A leucine on a short helix of the target stood out at this site, where side chains from both helices of a 63-residue minibinder gathered around it. The target was the IIB component of a bacterial PTS system of the mannose/fructose/sorbose family. All structures here were computed, and every effect on binding is a prediction drawn from them, not a measurement.

Target sequence: MITLVRVDNRLIHGQVVEAWLPFLKVSRVVVADDEAASSPLIRAAMALAVQSAIEVQILPLSQVDFAALSKDGVRTLVLLRDVASVPFAHAHGLAMDELNLGNVHFGTGRRQVSPSVFLAEAELTTLQQLADQGVRVAARAVPAEKPVDLPDLRERWAKAG

Starting binder: QDDEELFREYQKAAYYLYKNFKELLDDVDDGADEERRERLRDSFEENFRKLRRIYEELRREQQ

The predicted pose of the binder on its target:
Amino acid sequence: MITLVRVDNRLIHGQVVEAWLPFLKVSRVVVADDEAASSPLIRAAMALAVQSAIEVQILPLSQVDFAALSKDGVRTLVLLRDVASVPFAHAHGLAMDELNLGNVHFGTGRRQVSPSVFLAEAELTTLQQLADQGVRVAARAVPAEKPVDLPDLRERWAKAG
Amino acid sequence: QDDEELFREYQKAAYYLYKNFKELLDDVDDGADEERRERLRDSFEENFRKLRRIYEELRREQQ
Repeated sequence: MITLVRVDNRLIHGQVVEAWLPFLKVSRVVVADDEAASSPLIRAAMALAVQSAIEVQILPLSQVDFAALSKDGVRTLVLLRDVASVPFAHAHGLAMDELNLGNVHFGTGRRQVSPSVFLAEAELTTLQQLADQGVRVAARAVPAEKPVDLPDLRERWAKAG
Repeated sequence: QDDEELFREYQKAAYYLYKNFKELLDDVDDGADEERRERLRDSFEENFRKLRRIYEELRREQQ
């Protein structure tokens, strides 16, 4: 059972470990990211941040069986580094009623739309396409925060120009 | 070359541990919870030692 799909440029970090993992009551964290998966040292560092009772998988995007994760009944947080990776996971069977934008850093062409989220126009287009397919998109860094939904994110983006 | 690449990956991984530790420390209110800060420091030091051990093992395998 997928409890949350989150975009976070830092993948596993303090907000995830201290706030999201207890809030979601997950037994498994899956990081689907080619860069993180290619380094034994990065995989070790990420796994060390998570308590041993929680299973951690760190795999290349194409090697994650998203459909199986969605169906096996294990409460799972799925982490993706960038918005650009979400359509692949969605198309390959990741159950995604909601998409959480947690941490998307400043970059060329990105405008700030929440304290922790910067988006480029291409990313807004991708998010809108997901929303047109029934995915509820919102920015929310931690569970206590009020979510900012996609229409509000788009308005903020337009005004930040 | 390979040693340099492995060391760069170790530096990235160590920085990742440090950033996580820093974020957790910043969430602790000023002055009120020194025991929690000490536990966070101890956890970070332990994780850093484990990471270093993994790095040294990988480095030996490349020799």

That leucine, target L41, met binder L6 and A13 from helix 1 and L51, I54, Y55 and L58 from helix 2. Target I42, A45, M46 and L48 extended the nonpolar surface. Beside it lay a polar region, where binder E23 formed a salt bridge with target R10, and binder R36 another with target E18. Each mutant was compared with its parent, the best design up to that point.

It would seem that L6→A + Y16→F + L17→Y + Y55→E left predicted affinity far lower. In the parent, L6 and Y55 lay against target L41, L17 touched target A45, and Y16 hydrogen-bonded to the backbone of target I12. The mutant could not be placed reliably. Thinner cover for the leucine and crowding at the alanine were both plausible causes.

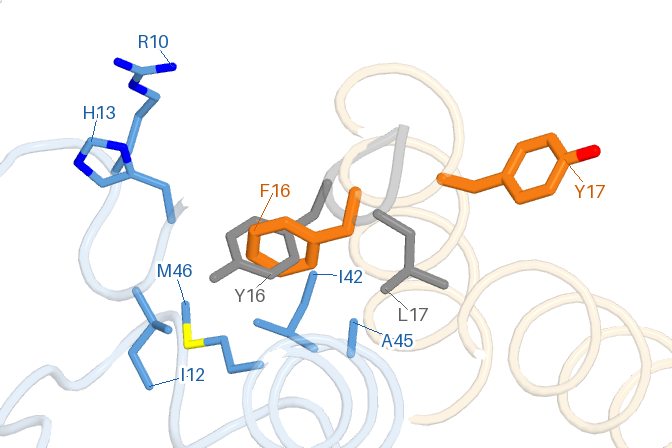
Y16→F and L17→Y laid onto the parent's pose near target I12, A45 and M46, with old side chains gray, new ones orange and target residues blue. The close-ups each come from a single predicted structure, whose polar contacts are dashed; the description keeps to bonds found in a majority of the models.

The Y16→L + L24→Q mutant showed essentially unchanged binding in the model. Position 16 gave up target I12, A45 and M46 for I42, while Q24 added a hydrogen bond to target E18. Binder Y10 reached target L41, but binder E23 lost hydrogen bonds to target H13 and the Q15 backbone. Gains and losses may have cancelled, and the parent was kept.

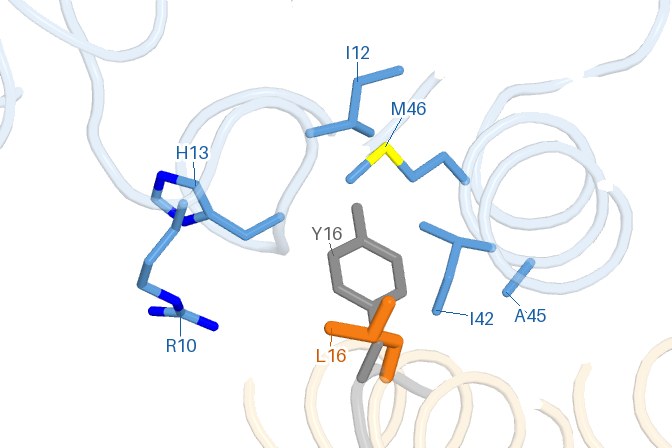
Y16→L beside target I12, I42, A45 and M46.

Set against the parent, L24→R + L58→I was predicted to bind about the same. R24 made a salt bridge with target E18, where leucine had only rested against G14 and E18, and I58 touched target P40 as well as L41. Binder E23 again lost its bond to the target Q15 backbone. Neither substitution was carried forward.

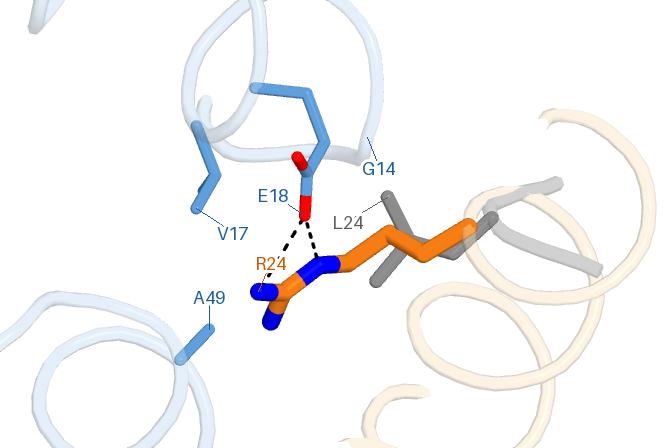
L24→R beside target G14, V17 and E18.

A13→F + K50→L appeared to leave computed affinity far lower. Binder A13 had fitted against target L41 and I42, and K50 had lain along target L48. No dependable pose emerged for the mutant. A phenyl ring in a space suited to a methyl group could have held the helices apart, although the lysine's replacement may also have mattered.

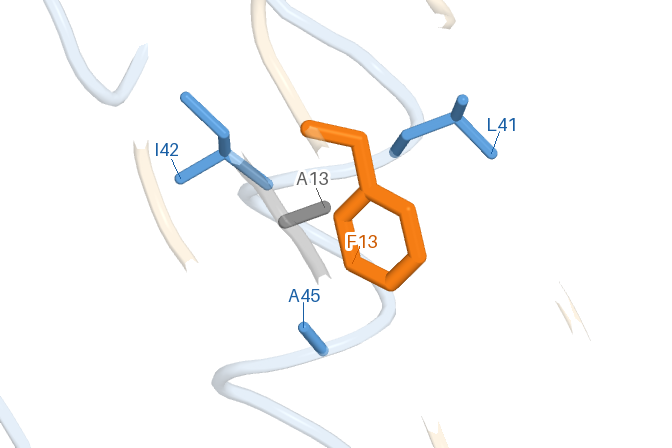
A13→F beside target L41, I42 and A45.

The Y10→L + Y16→D + N20→R + L24→A mutant showed much poorer predicted binding. Binder Y10 had only grazed target L41, but Y16, N20 and L24 had together covered target I12, H13, G14 and M46. With the new arrangement uncertain, one could only infer that an aspartate facing nonpolar residues, or a long arginine facing the target loop, was costly.

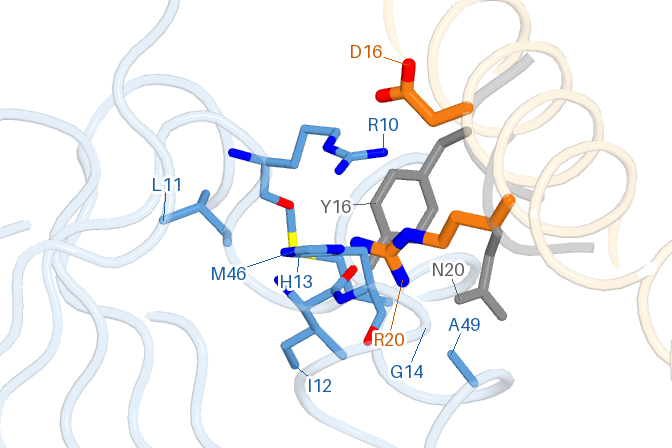
Y16→D and N20→R laid onto the parent's pose near target R10, I12, H13 and M46.

Compared with the parent, N47→D + K50→E + I54→V + Y55→A bound more weakly in the model. These helix 2 positions all kept their target partners, L48 for the first pair and L41 for the second. However, D47 lacked the amide that had donated a hydrogen bond to the target L48 backbone, and binder E23 lost its bond to target Q15. The smaller side chains probably also buried target L41 less fully.

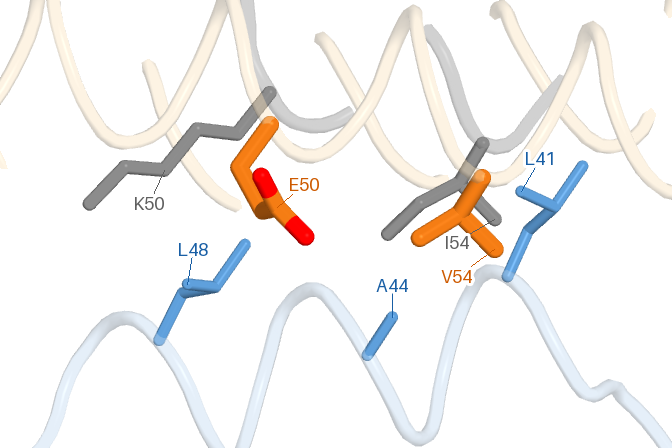
I54→V and K50→E beside target L41, A44 and L48.

It would seem that E9→Y + A13→S left expected affinity far lower. Binder E9 had hydrogen-bonded to target S39, next to the place where A13 met target L41 and I42. The mutant found no settled position. Serine is small, so any harm from it more likely came from burying a hydroxyl than from bulk, and the tyrosine could equally have been responsible.

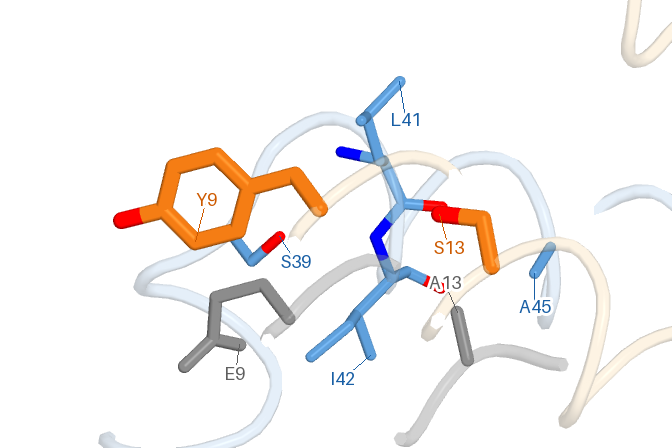
A13→S and E9→Y beside target S39, L41 and I42.

The Y16→L + L24→Q + D27→M + R53→E mutant showed better predicted binding and became the parent. L16 rested on target M46, and Q24 again hydrogen-bonded to target E18. M27 reached target Q15 and E18, whereas D27 had made no lasting contact. Position 53 stayed off the interface, and binder L51 lost touch with target L41. Because the first two substitutions had been neutral together, the gain appeared to need one or both of the others. Methionine was the likelier contributor, since it added packing and removed a negative charge near target E18.

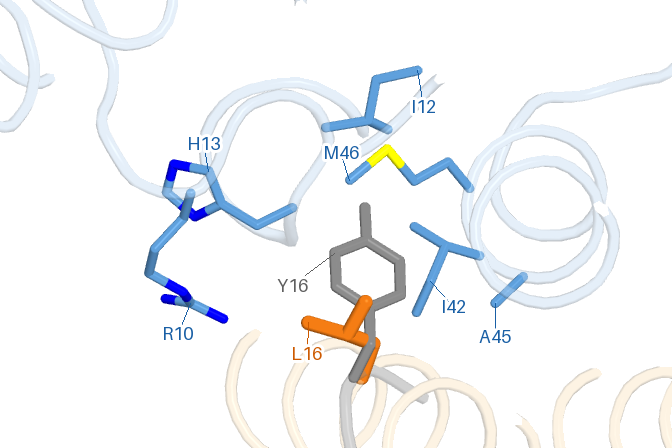
Y16→L beside target I12, I42, A45 and M46.

Against this new parent, N20→H + M27→R + L40→A + L51→R was predicted to bind far more weakly. Binder N20 had touched target H13, M27 had covered target Q15 and E18, L40 had skimmed that same glutamate, and L51 had sat on target A45. No trustworthy pose remained. Burial of a charge at position 51 was one possible explanation among several.

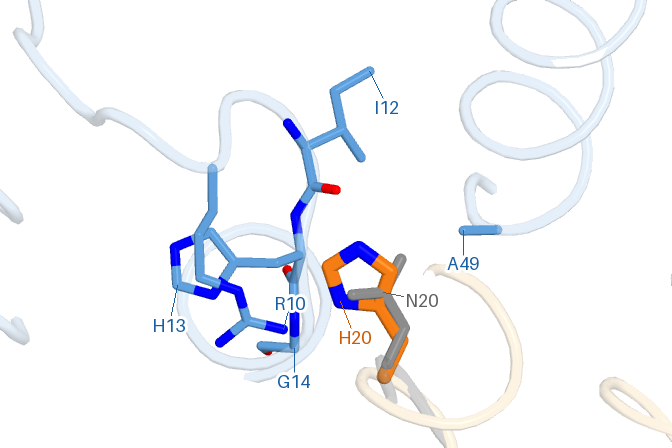
N20→H laid onto the parent's pose near target H13, G14 and A49.

L6→N + E9→H + N20→A + L58→Y seemed to leave modelled affinity lower. H9 preserved the hydrogen bond to target S39, and A20 still touched target H13. Target L41, though, lost cover as N6 drew back and Y58 shifted to target P40. That loss may have outweighed the new contacts of binder L17 with target L48 and A49.

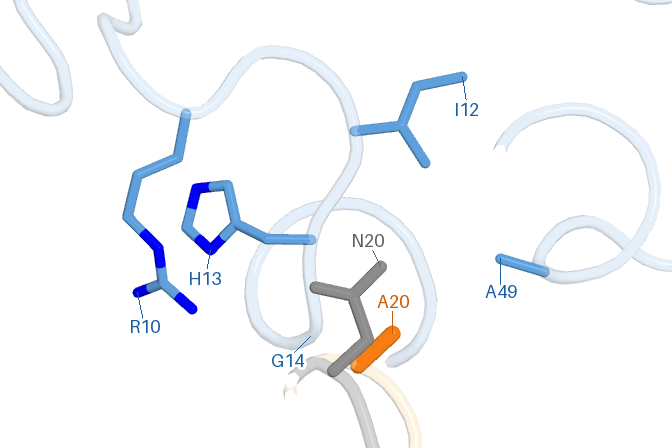
N20→A beside target H13, G14 and A49.

The E9→P + Y55→M mutant showed poorer computed binding. P9 no longer hydrogen-bonded to target S39, and although M55 stayed on target L41, binder L6 came away from it. Proline lacks a backbone NH and may have distorted the start of helix 1. A new bond from binder Q24 to the target A49 backbone evidently did not compensate.

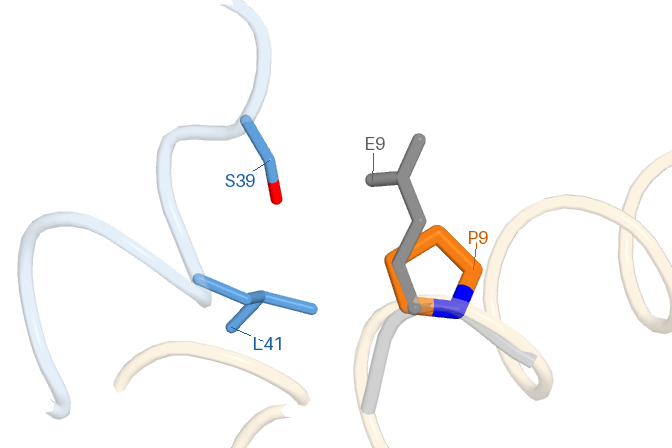
E9→P beside target S39 and L41.

Relative to the parent, E23→N + L51→I was expected to bind more weakly. E23 had paired with target R10 and hydrogen-bonded to target H13 and the G14 backbone, whereas the shorter, neutral N23 merely brushed that glycine. I51 spread from target A45 to A44 and L48 as well, but binder L6 lost target L41 and binder A13 lost target I42. The broken polar network seemed the likeliest cause.

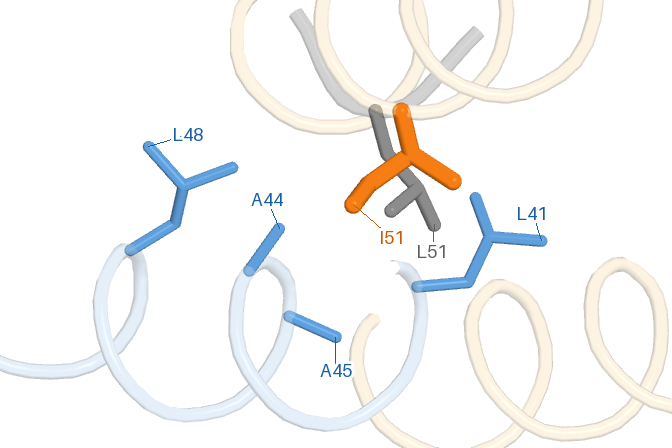
L51→I beside target A44, A45 and L48.

It would seem that A13→R + N47→R + K50→S + L58→F left predicted affinity far lower. The binder adopted a different pose, in which none of these positions held onto the target. Previously A13 and L58 had met target L41, while N47 and K50 had met target L48. An arginine was probably hard to accommodate in the alanine's close quarters.

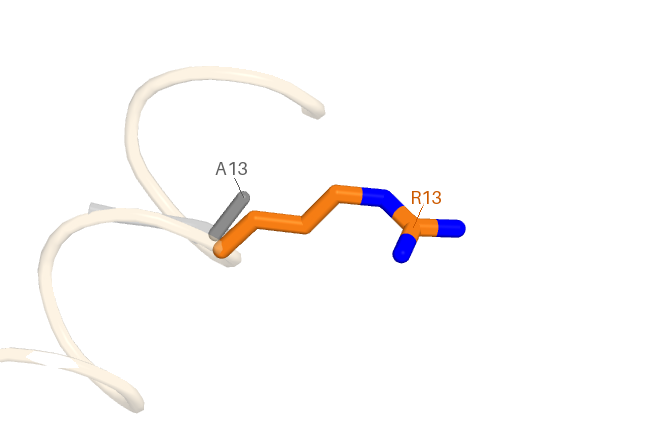
A13→R with the parent laid onto the new pose, where no target residue is near enough to be drawn.

The A13→M + L17→G + Q24→N + Y55→F mutant showed much poorer binding in the model. The original side chains had engaged target L41, I42, A45 and E18, and their replacements gave no credible complex. Methionine may have overfilled position 13, while glycine removed the side chain lying on target A45 and could have loosened helix 1.

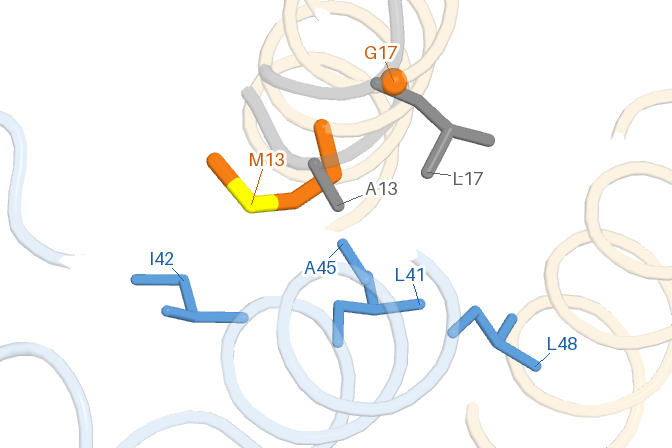
A13→M and L17→G beside target L41, I42, A45 and L48.

Set beside the parent, N20→V + A32→G was predicted to bind more tightly, and both substitutions were carried forward. N20 had touched target H13, and V20 added target V17 and A49. Binder L17 also gained target L48 and A49, although binder E23 lost its hydrogen bond to target H13. Valine apparently filled a modest nonpolar hollow. Position 32 lay in the binder's loop, off the interface, but an indirect benefit from glycine could not be excluded.

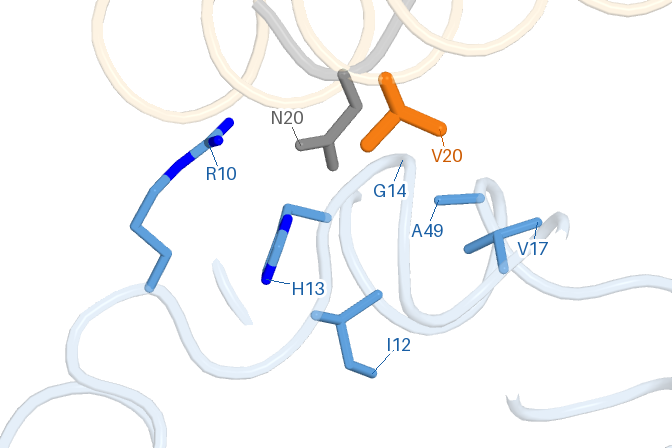
N20→V beside target H13, V17 and A49.

K19→R + Q62→L appeared to leave computed affinity about where it was. R19, like the lysine before it, held a positive charge near target R10, so any repulsion presumably persisted. Position 62, at the end of helix 2, made no lasting contact in either form. The parent was retained.

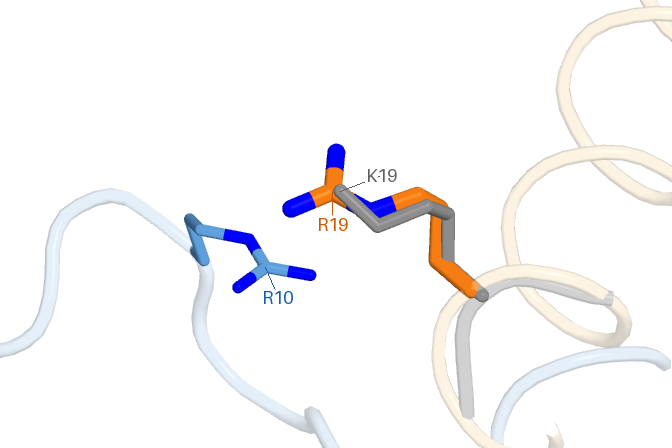
K19→R beside target R10.

The Q24→M + L51→K mutant showed much poorer predicted binding. M24 lay against target V17 and E18 but could not keep glutamine's hydrogen bond. K51 only skirted target L41, A45 and L48, where leucine had rested on A45, although binder I54 gained contact with target L41. Together with the earlier arginine mutant, this suggested that position 51 tolerated a positive charge poorly, though neither case isolated the effect.

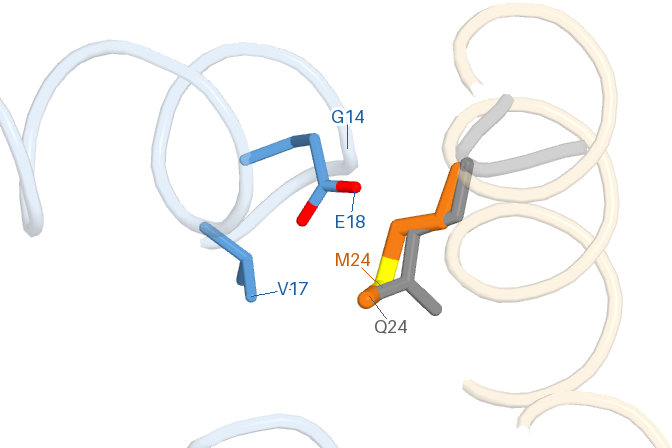
Q24→M beside target G14, V17 and E18.

The best design overall carried Y16→L + N20→V + L24→Q + D27→M + A32→G + R53→E. It was predicted to bind far better than the starting binder, and its interface was modelled with confidence.

Final binder: QDDEELFREYQKAAYLLYKVFKEQLDMVDDGGDEERRERLRDSFEENFRKLREIYEELRREQQ

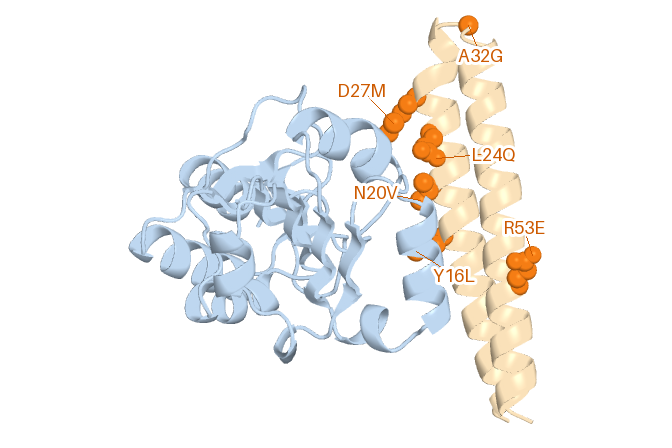
The final complex, with the target pale blue, the binder pale orange and the side chains that differ from the start as orange spheres.

On the target's nonpolar helix, the predictions favored close hydrophobic cover. Binder L6, Y55 and L58 surrounded target L41, a small alanine at 13 fitted against target L41 and I42, and leucines at 16, 17 and 51 shared target A45, M46, L48 and A49. Hydrogen bonds bordered this patch, from binder E9 to target S39 and from binder N47 to the backbone of target L48, along which binder K50 also lay.

Toward the polar region, they favored a compact nonpolar valine at 20 and a glutamate at 23 to meet target R10 and G14. Target E18 was best served by a hydrogen-bonding glutamine at 24, a methionine at 27 and an arginine at 36. They argued against bulk or polarity at binder position 13, positive charge at 51, proline or glycine within helix 1, loss of the acid at 23, and thinner packing around target L41. Since every mutant combined substitutions, each of these preferences remained an inference.